# Mutations in a minibinder against a DUF6566 domain

The binder covered a surface formed mainly by β-strands of a DUF6566 domain-containing protein from Pseudomonadota. This surface combined hydrophobic side chains with serines, arginines and an aspartate, and the 90-residue minibinder faced it with its second and third helices. All structures and outcomes were computed, and no affinity was measured.

Target sequence: MASSLQVGKYLISPIIRTLGPDRWSAAVSIRSGRGSMTHDRVMRLQPVFGNRDDAARHATEHGLAWIDAAGAAPMPSLATP

Starting binder sequence: MREVKRALERAIYVMETGGLDREQLVQKVMEMIMLVLDVPPTRAARRIMRDFLRLHRAAERISVGELRRRLYRLMKRLRPIVEAEVRLQQ

Here is the predicted structure of the unmutated complex.
Amino acid sequence: MASSLQVGKYLISPIIRTLGPDRWSAAVSIRSGRGSMTHDRVMRLQPVFGNRDDAARHATEHGLAWIDAAGAAPMPSLATP
Amino acid sequence: MREVKRALERAIYVMETGGLDREQLVQKVMEMIMLVLDVPPTRAARRIMRDFLRLHRAAERISVGELRRRLYRLMKRLRPIVEAEVRLQQ
């Protein structure tokens, strides 16, 4: 099961669930930080996917896009996780 | 929320009957994470979500017995959170 992707300080993990034949829902979790100072974020994707691999791929892509946007935005989470 | 409660109780029943292997337990962890996404994000819901996410990430490096035990404990902790939300949404 290929699942997690490490990107810098972030660990992206797809979370997928079958809804029946050829129907898959997905979410992505993004962990930042190490040891006792970690933060987890989970985001549900809206589409229902036709197969497991598409669900996992889109979840990973969504996580990557979030990391890109987070790096560009000065948010309250500027404190290192 | 009644649908979330029913799904949680079915999952607990399955855990109590035993017999799940590692892959099935990992799938059940992911099911619980998806279930908690449907719960209003109170402080309690956020805390238990964090614990499910930690378990998901640890699942490949702990024993099957420990995975089963920790998952079951989290499901039981989730039960009162879900019950409280059912009452609020009646």

Each round mutated the best design so far and was compared with it.

## Round 1: E31W, L53H and R54N

E31W, L53H and R54N were predicted to be strongly deleterious. The binder's Glu31 had packed on target Arg17, and its Leu53 on target Asp40 and Val42, while its Arg54 only grazed the surface. The variant had no reliable pose, but a polar histidine may have covered the valine less well than leucine did.

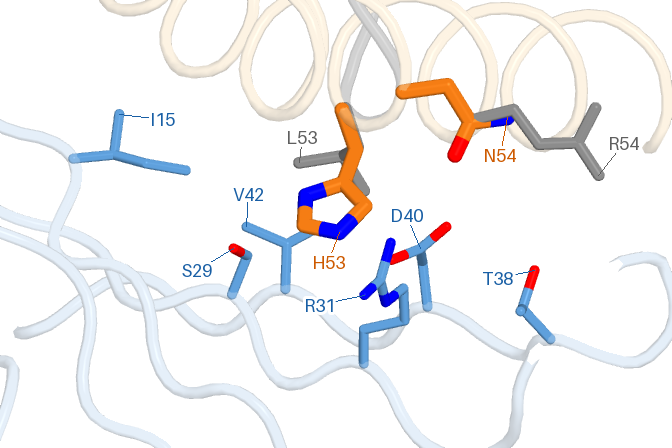
L53H and R54N overlaid on the earlier pose near target Asp40 and Val42, with old side chains in gray, new ones in orange and target residues in blue. In every panel, a dashed line is a polar contact in that particular model; the text follows the consensus of the predictions, so the two can differ.

## Round 2: D38N and E60R

Predicted binding was greatly reduced by D38N and E60R. The binder's Asp38 had formed a salt bridge with target Arg44, whereas its Glu60 lay at the margin by target Met1. No dependable complex emerged. Asparagine resembles aspartate but lacks its charge, making loss of the bridge a plausible cause.

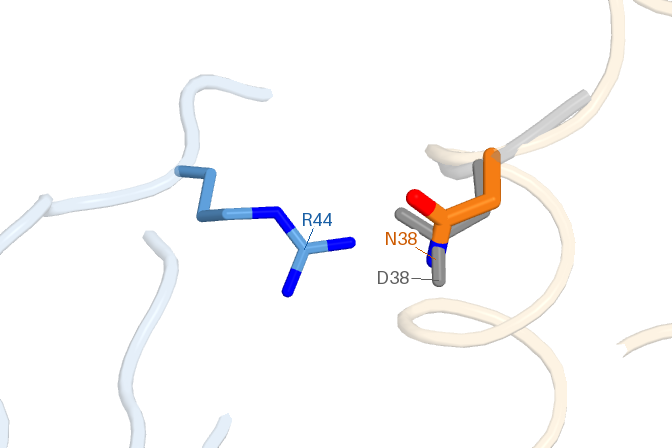
D38N overlaid on the earlier pose beside target Arg44.

## Round 3: I33Q and M34W

The variant with I33Q and M34W ranked lower. Both helix 2 residues had packed on target Ile15, and the binder's Met34 also lay across target Arg17, Ser25, Ala26 and Ala27. The new pose was uncertain. Tryptophan may have been too bulky there, or glutamine too polar for the isoleucine.

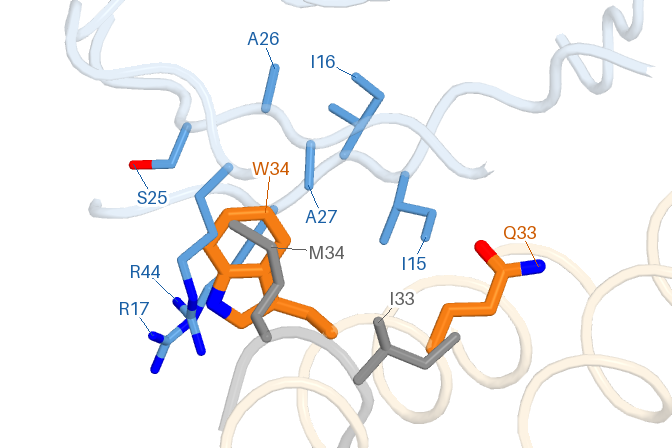
M34W and I33Q with target Ile15, Arg17 and Ser25 to Ala27.

## Round 4: L37F, D38E and R54N

The calculation strongly disfavored L37F, D38E and R54N and could not place the binder reliably. The binder's Leu37 had rested on target Val42 and Arg44, next to the salt bridge from its Asp38. Both replacements were larger and may have fitted poorly, even though glutamate preserved the charge.

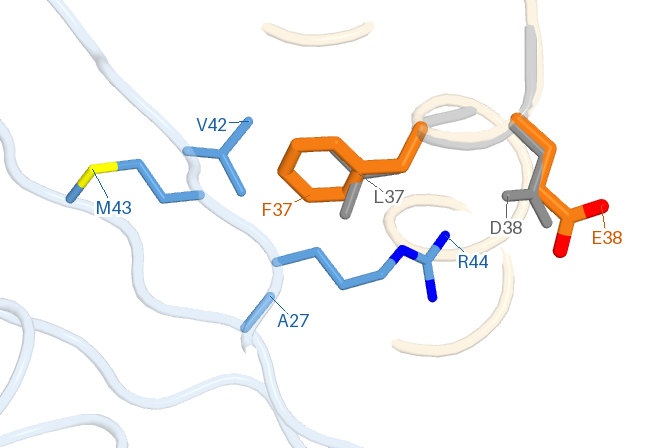
L37F and D38E overlaid on the earlier pose near target Val42 and Arg44.

## Round 5: I33Y, R57Q and E60V

I33Y, R57Q and E60V were predicted to weaken binding greatly. In helix 3, the binder's Arg57 had hydrogen-bonded to target Ser29 and paired with target Asp40, despite lying against the like-charged target Arg31. Glutamine could not keep that ion pair, and tyrosine added bulk where the binder had met target Ile15. Without a trustworthy pose, the cause remained open.

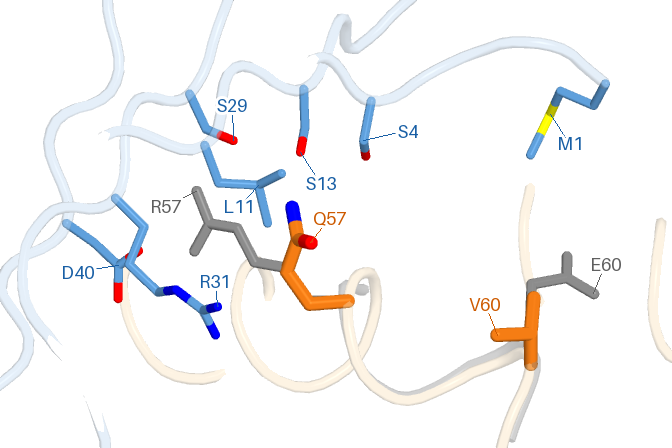
R57Q and E60V overlaid on the earlier pose near target Met1, Ser29, Arg31 and Asp40.

## Round 6: I33L, L37E and R57E

With I33L, L37E and R57E, the design ranked much lower, and its placement was unresolved. The first mutation was conservative, but the second put a charge where leucine had covered target Val42. The third, although complementary to target Arg31, might have been repelled by target Asp40.

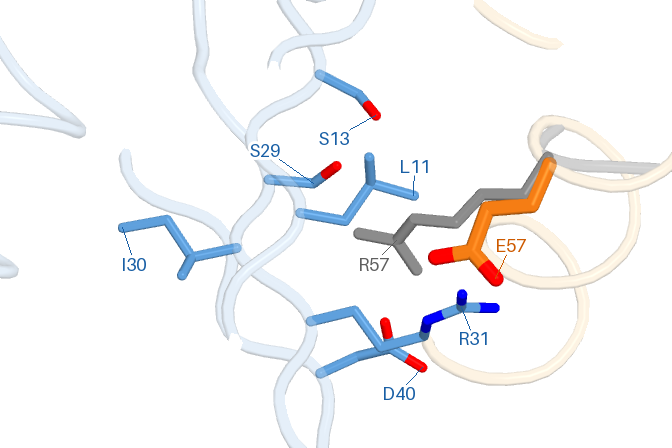
R57E overlaid on the earlier pose near target Ser29, Arg31 and Asp40.

## Round 7: E31I and D38E

E31I and D38E sharply reduced predicted binding. The first removed an acid beside target Arg17, and the second lengthened the acid paired with target Arg44. No reliable pose was found. Having also appeared in round 4, D38E suggested that reach might matter as well as charge, although it was never tested alone.

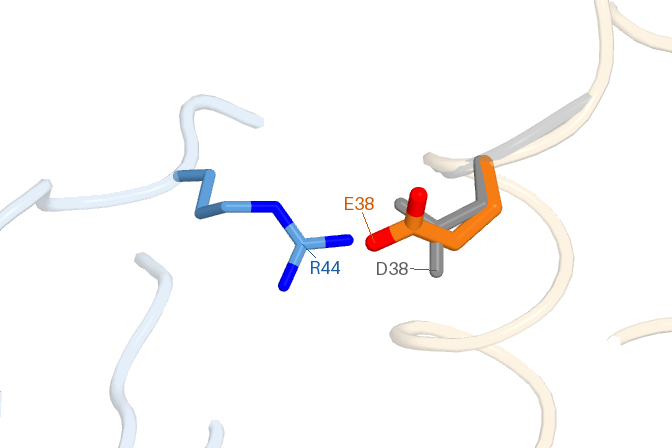
D38E overlaid on the earlier pose beside target Arg44.

## Round 8: M30W and R57L

M30W and R57L were strongly disfavored by the calculation, which left the binding mode undefined. A rigid indole replaced the flexible methionine on target Ile15, while leucine could not hydrogen-bond to target Ser29 or Asp40. Either could have contributed. The starting sequence remained the best design so far.

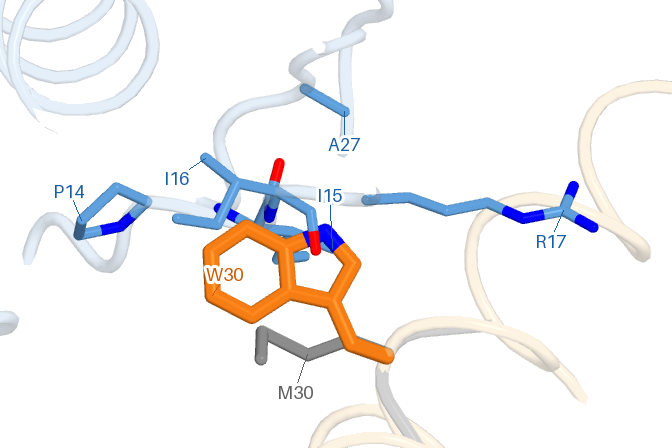
M30W overlaid on the earlier pose near target Ile15, Ile16 and Arg17.

## Round 9: G19P and M34H

G19P and M34H were predicted to be beneficial, and both were carried forward. The binder's His34 kept methionine's packing on target Ile15, Arg17 and Ser25 to Ala27, along with the hydrogen bond from its own backbone to target Arg44. It added a hydrogen bond to the backbone of target Ile15, suggesting that a compact polar ring suited this site.

The binder's Pro19, like the glycine before it, had no lasting target contact, although it may have stiffened its loop. The binder's Leu53 lost contact with target Val42.

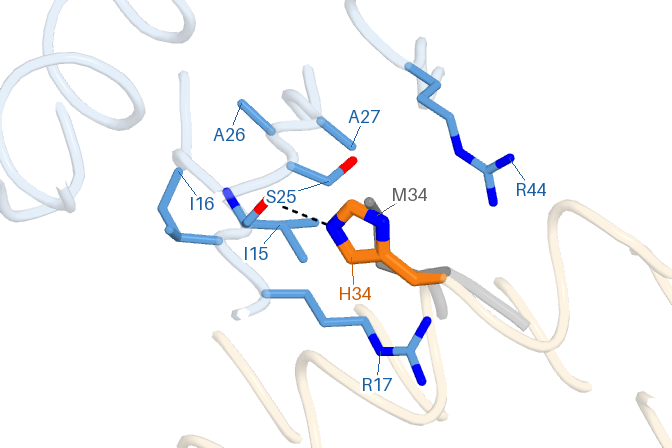
M34H with target Ile15, Arg17, Ser25 to Ala27 and Arg44.

## Round 10: M30E and R54E

Predicted binding was greatly improved by M30E and R54E, and this variant became the best design so far. The binder's Met30 had packed on target Ile15 and Ile16. Glutamate kept the Ile15 contact and added a salt bridge to target Arg52. The binder's Glu54 had no persistent partner, but replacing arginine with an acid may have suited the arginine-rich surface.

Elsewhere, the binder's Leu53 returned to target Val42, and its His56 and Glu60 packed on target Met1. Its Gln27 lost a hydrogen bond to the backbone of target Ile16.

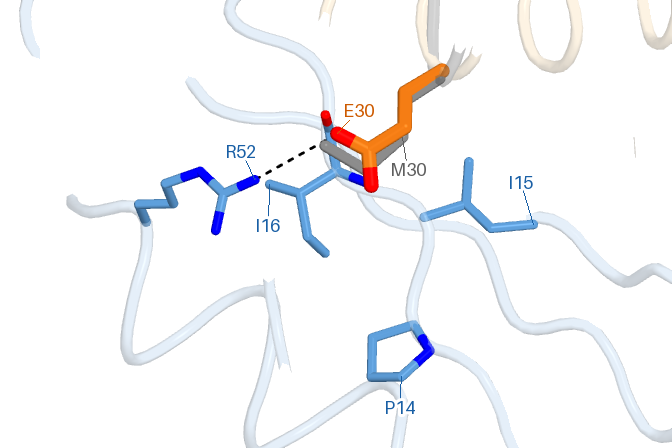
M30E with target Pro14, Ile15, Ile16 and Arg52.

## Round 11: E31D and H56V

E31D and H56V were predicted to be highly deleterious. The binder's Asp31, like the glutamate by this stage, only brushed target Arg17. Its Val56 scarcely reached target Met1 and Ile15, whereas histidine had packed on Met1, so valine may have been too short. Hydrogen bonds appeared from the binder's Gln27 and Arg57, and the contacts did not fully explain so large a drop.

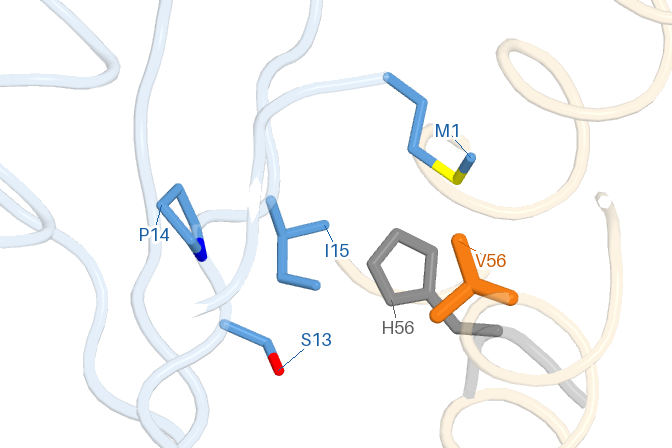
H56V with target Met1, Ser13, Pro14 and Ile15.

## Round 12: H34Y and R57V

The H34Y and R57V variant ranked lower. The binder's Tyr34 hydrogen-bonded to target Ser25 and the backbone from Ser25 to Ala27, but lacked histidine's bonds to target Ile15 and Arg44. Its Val57 packed on target Leu11 instead of Arg31, while its Met49 and His56 lost their packing on target Val42 and Met1. The new hydrogen bonds apparently did not offset these losses.

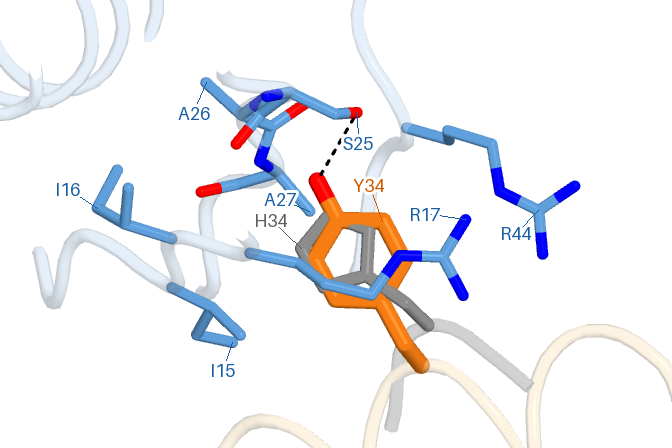
H34Y with target Ile15, Arg17, Ser25 to Ala27 and Arg44.

## Round 13: H34F and L37E

A large weakening of binding was predicted for H34F and L37E. The binder's Phe34 covered much the same patch as histidine, but its ring could not hydrogen-bond to the backbone of target Ile15. Its Glu37 stayed on target Val42, an unsuitable partner for a charge, and lost leucine's packing on target Arg44 without forming a salt bridge. Its Met49 also left target Val42.

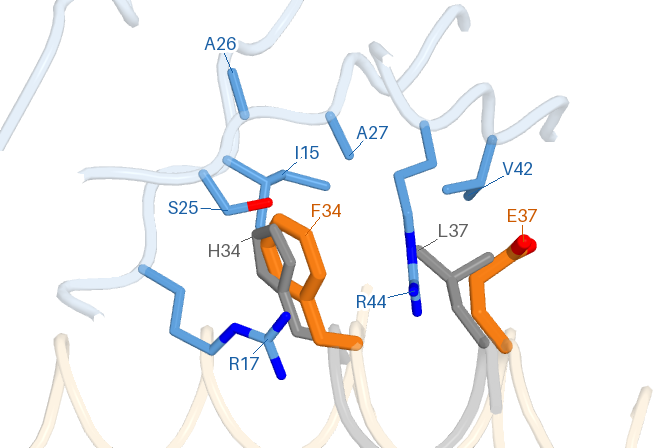
H34F and L37E with target Ile15, Ala27, Val42 and Arg44.

## Round 14: E30K and L53P

E30K and L53P ranked far lower and yielded no credible pose. Lysine reversed the charge that had paired with target Arg52. Proline removed the leucine lying on target Asp40 and Val42 and, lacking a backbone amide hydrogen, may also have distorted helix 3.

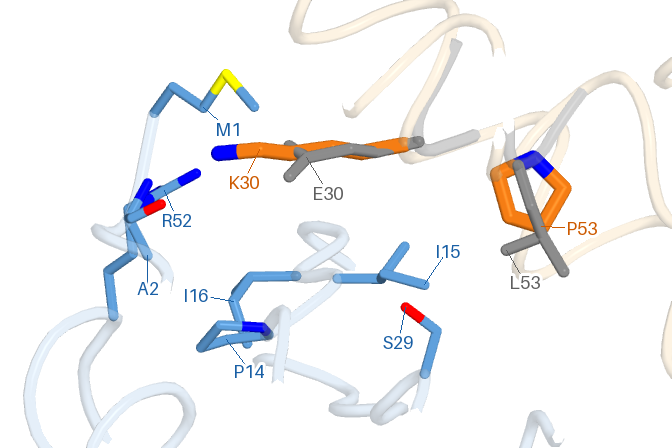
E30K and L53P overlaid on the earlier pose near target Ile15, Ser29 and Arg52.

## Round 15: E30F and E31D

The calculation heavily disfavored E30F and E31D, leaving the new contacts unknown. Phenylalanine could in principle cover target Ile15, but could not replace the salt bridge to target Arg52. E31D, which shortened a side chain near target Arg17, had also featured in round 11 and could not be discounted.

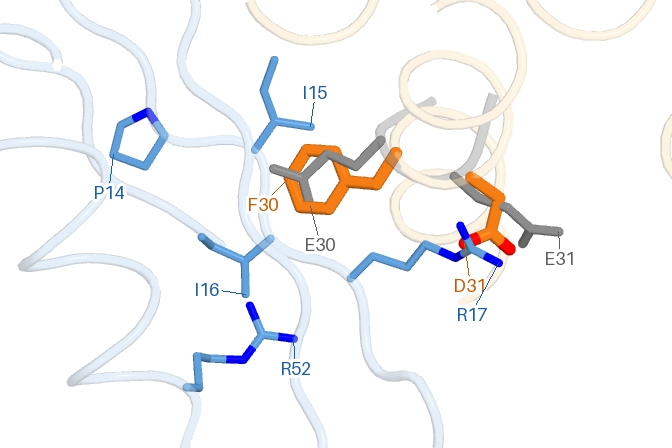
E30F and E31D with target Ile15, Arg17 and Arg52.

## Round 16: I33E and R57H

Predicted binding fell steeply with I33E and R57H, and the pose became uncertain. Histidine removed a positive charge from beside target Arg31, which might have been expected to help. However, glutamate replaced the isoleucine that had packed on target Ile15, and burying a charge there was probably costly.

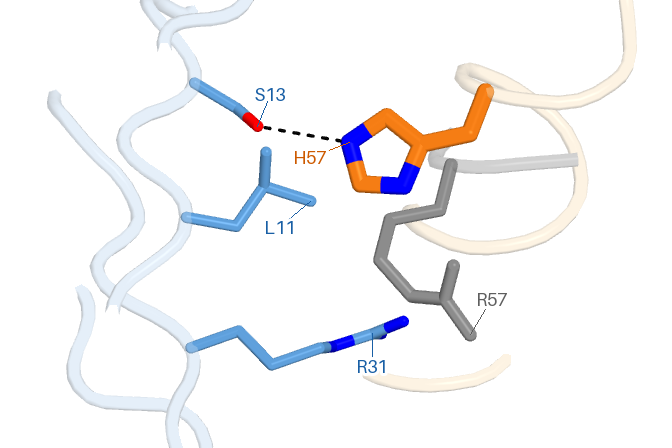
R57H with target Leu11, Ser13 and Arg31.

## Round 17: E31Y and D38L

E31Y and D38L were predicted to be strongly deleterious. Both removed acids from helix 2, one loosely adjoining target Arg17 and the other paired with target Arg44. The complex could not be modelled reliably, but loss of the salt bridge was the simplest explanation, consistent with round 2.

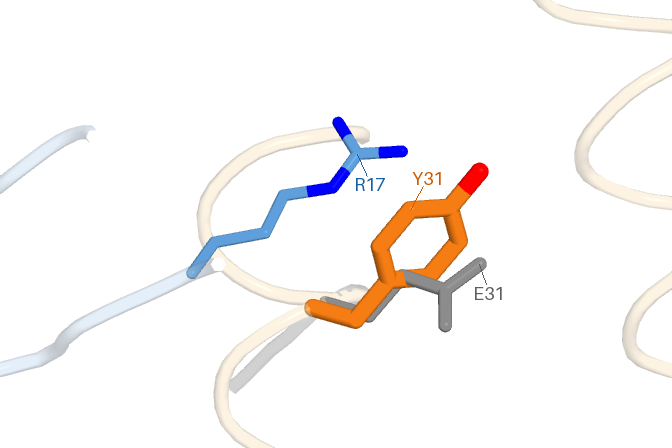
E31Y overlaid on the earlier pose beside target Arg17.

## Round 18: R50K, H56F and R57H

R50K, H56F and R57H were favored by the calculation, and all were kept. The binder's Phe56 packed on target Ser13 and Ile15, whereas histidine had lain on target Met1. Its His57 retained arginine's packing on target Arg31 without the like charge, and hydrogen-bonded to target Ser29 and Asp40. Its Glu54 gained a salt bridge to target Arg31, while its Lys50 lost arginine's marginal contact with target Asp40.

No mutation could be credited alone, but this result pointed to I33E as the likelier liability in round 16.

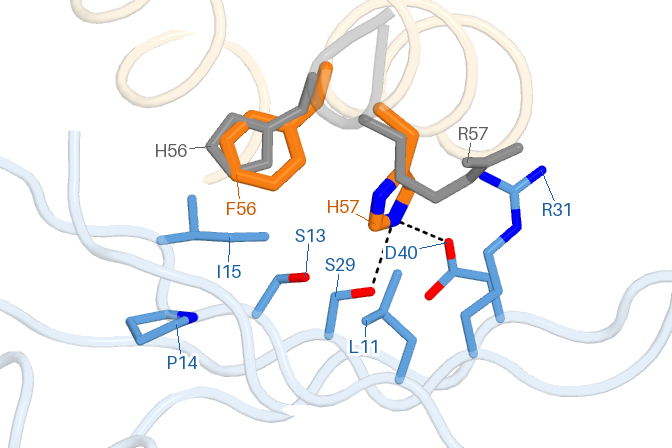
R57H and H56F with target Ser13, Ile15, Ser29, Arg31 and Asp40.

## What the predictions favored on this target

The best design overall came from round 18 and carried G19P, M30E, M34H, R50K, R54E, H56F and R57H. It ranked far higher than the start and had a confidently predicted interface.

Final binder sequence: MREVKRALERAIYVMETGPLDREQLVQKVEEMIHLVLDVPPTRAARRIMKDFLELFHAAERISVGELRRRLYRLMKRLRPIVEAEVRLQQ

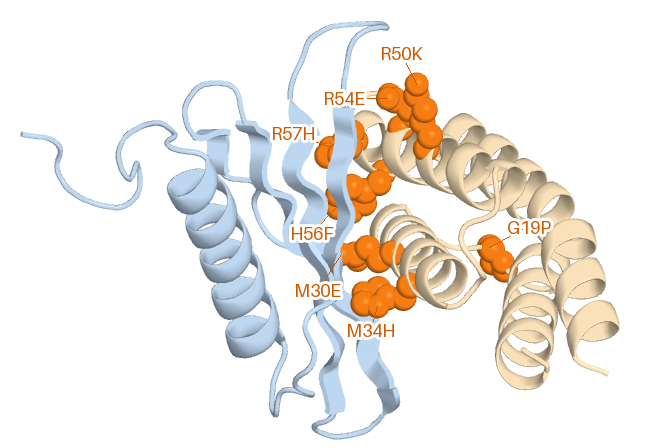
The final complex, with the target in pale blue, the binder in pale orange and side chains that differ from the start as orange spheres.

Because mutations came in groups, preferences at single positions remained inferences. The predictions favored close packing around target Ile15, supplied by the binder's Glu30, Ile33, His34 and Phe56, and hydrophobic cover for target Val42 from its Leu37 and Leu53. Histidines suited two polar sites, with the binder's His34 bonding to the backbone of target Ile15 and its His57 to target Ser29 and Asp40.

Acids were favored at binder positions 38 and 54, opposite target Arg44 and Arg31, and at position 30. In the final model, the binder's Glu30 hydrogen-bonded to the backbone of target Ile16 rather than pairing with target Arg52.

The calculation disfavored every variant that replaced the binder's Glu31, Ile33, Leu37, Asp38 or Leu53, even conservatively. The changes it argued most clearly against were charges on the hydrophobic contacts at binder positions 33 and 37, loss of the short acid at 38, and rings larger than histidine at 34.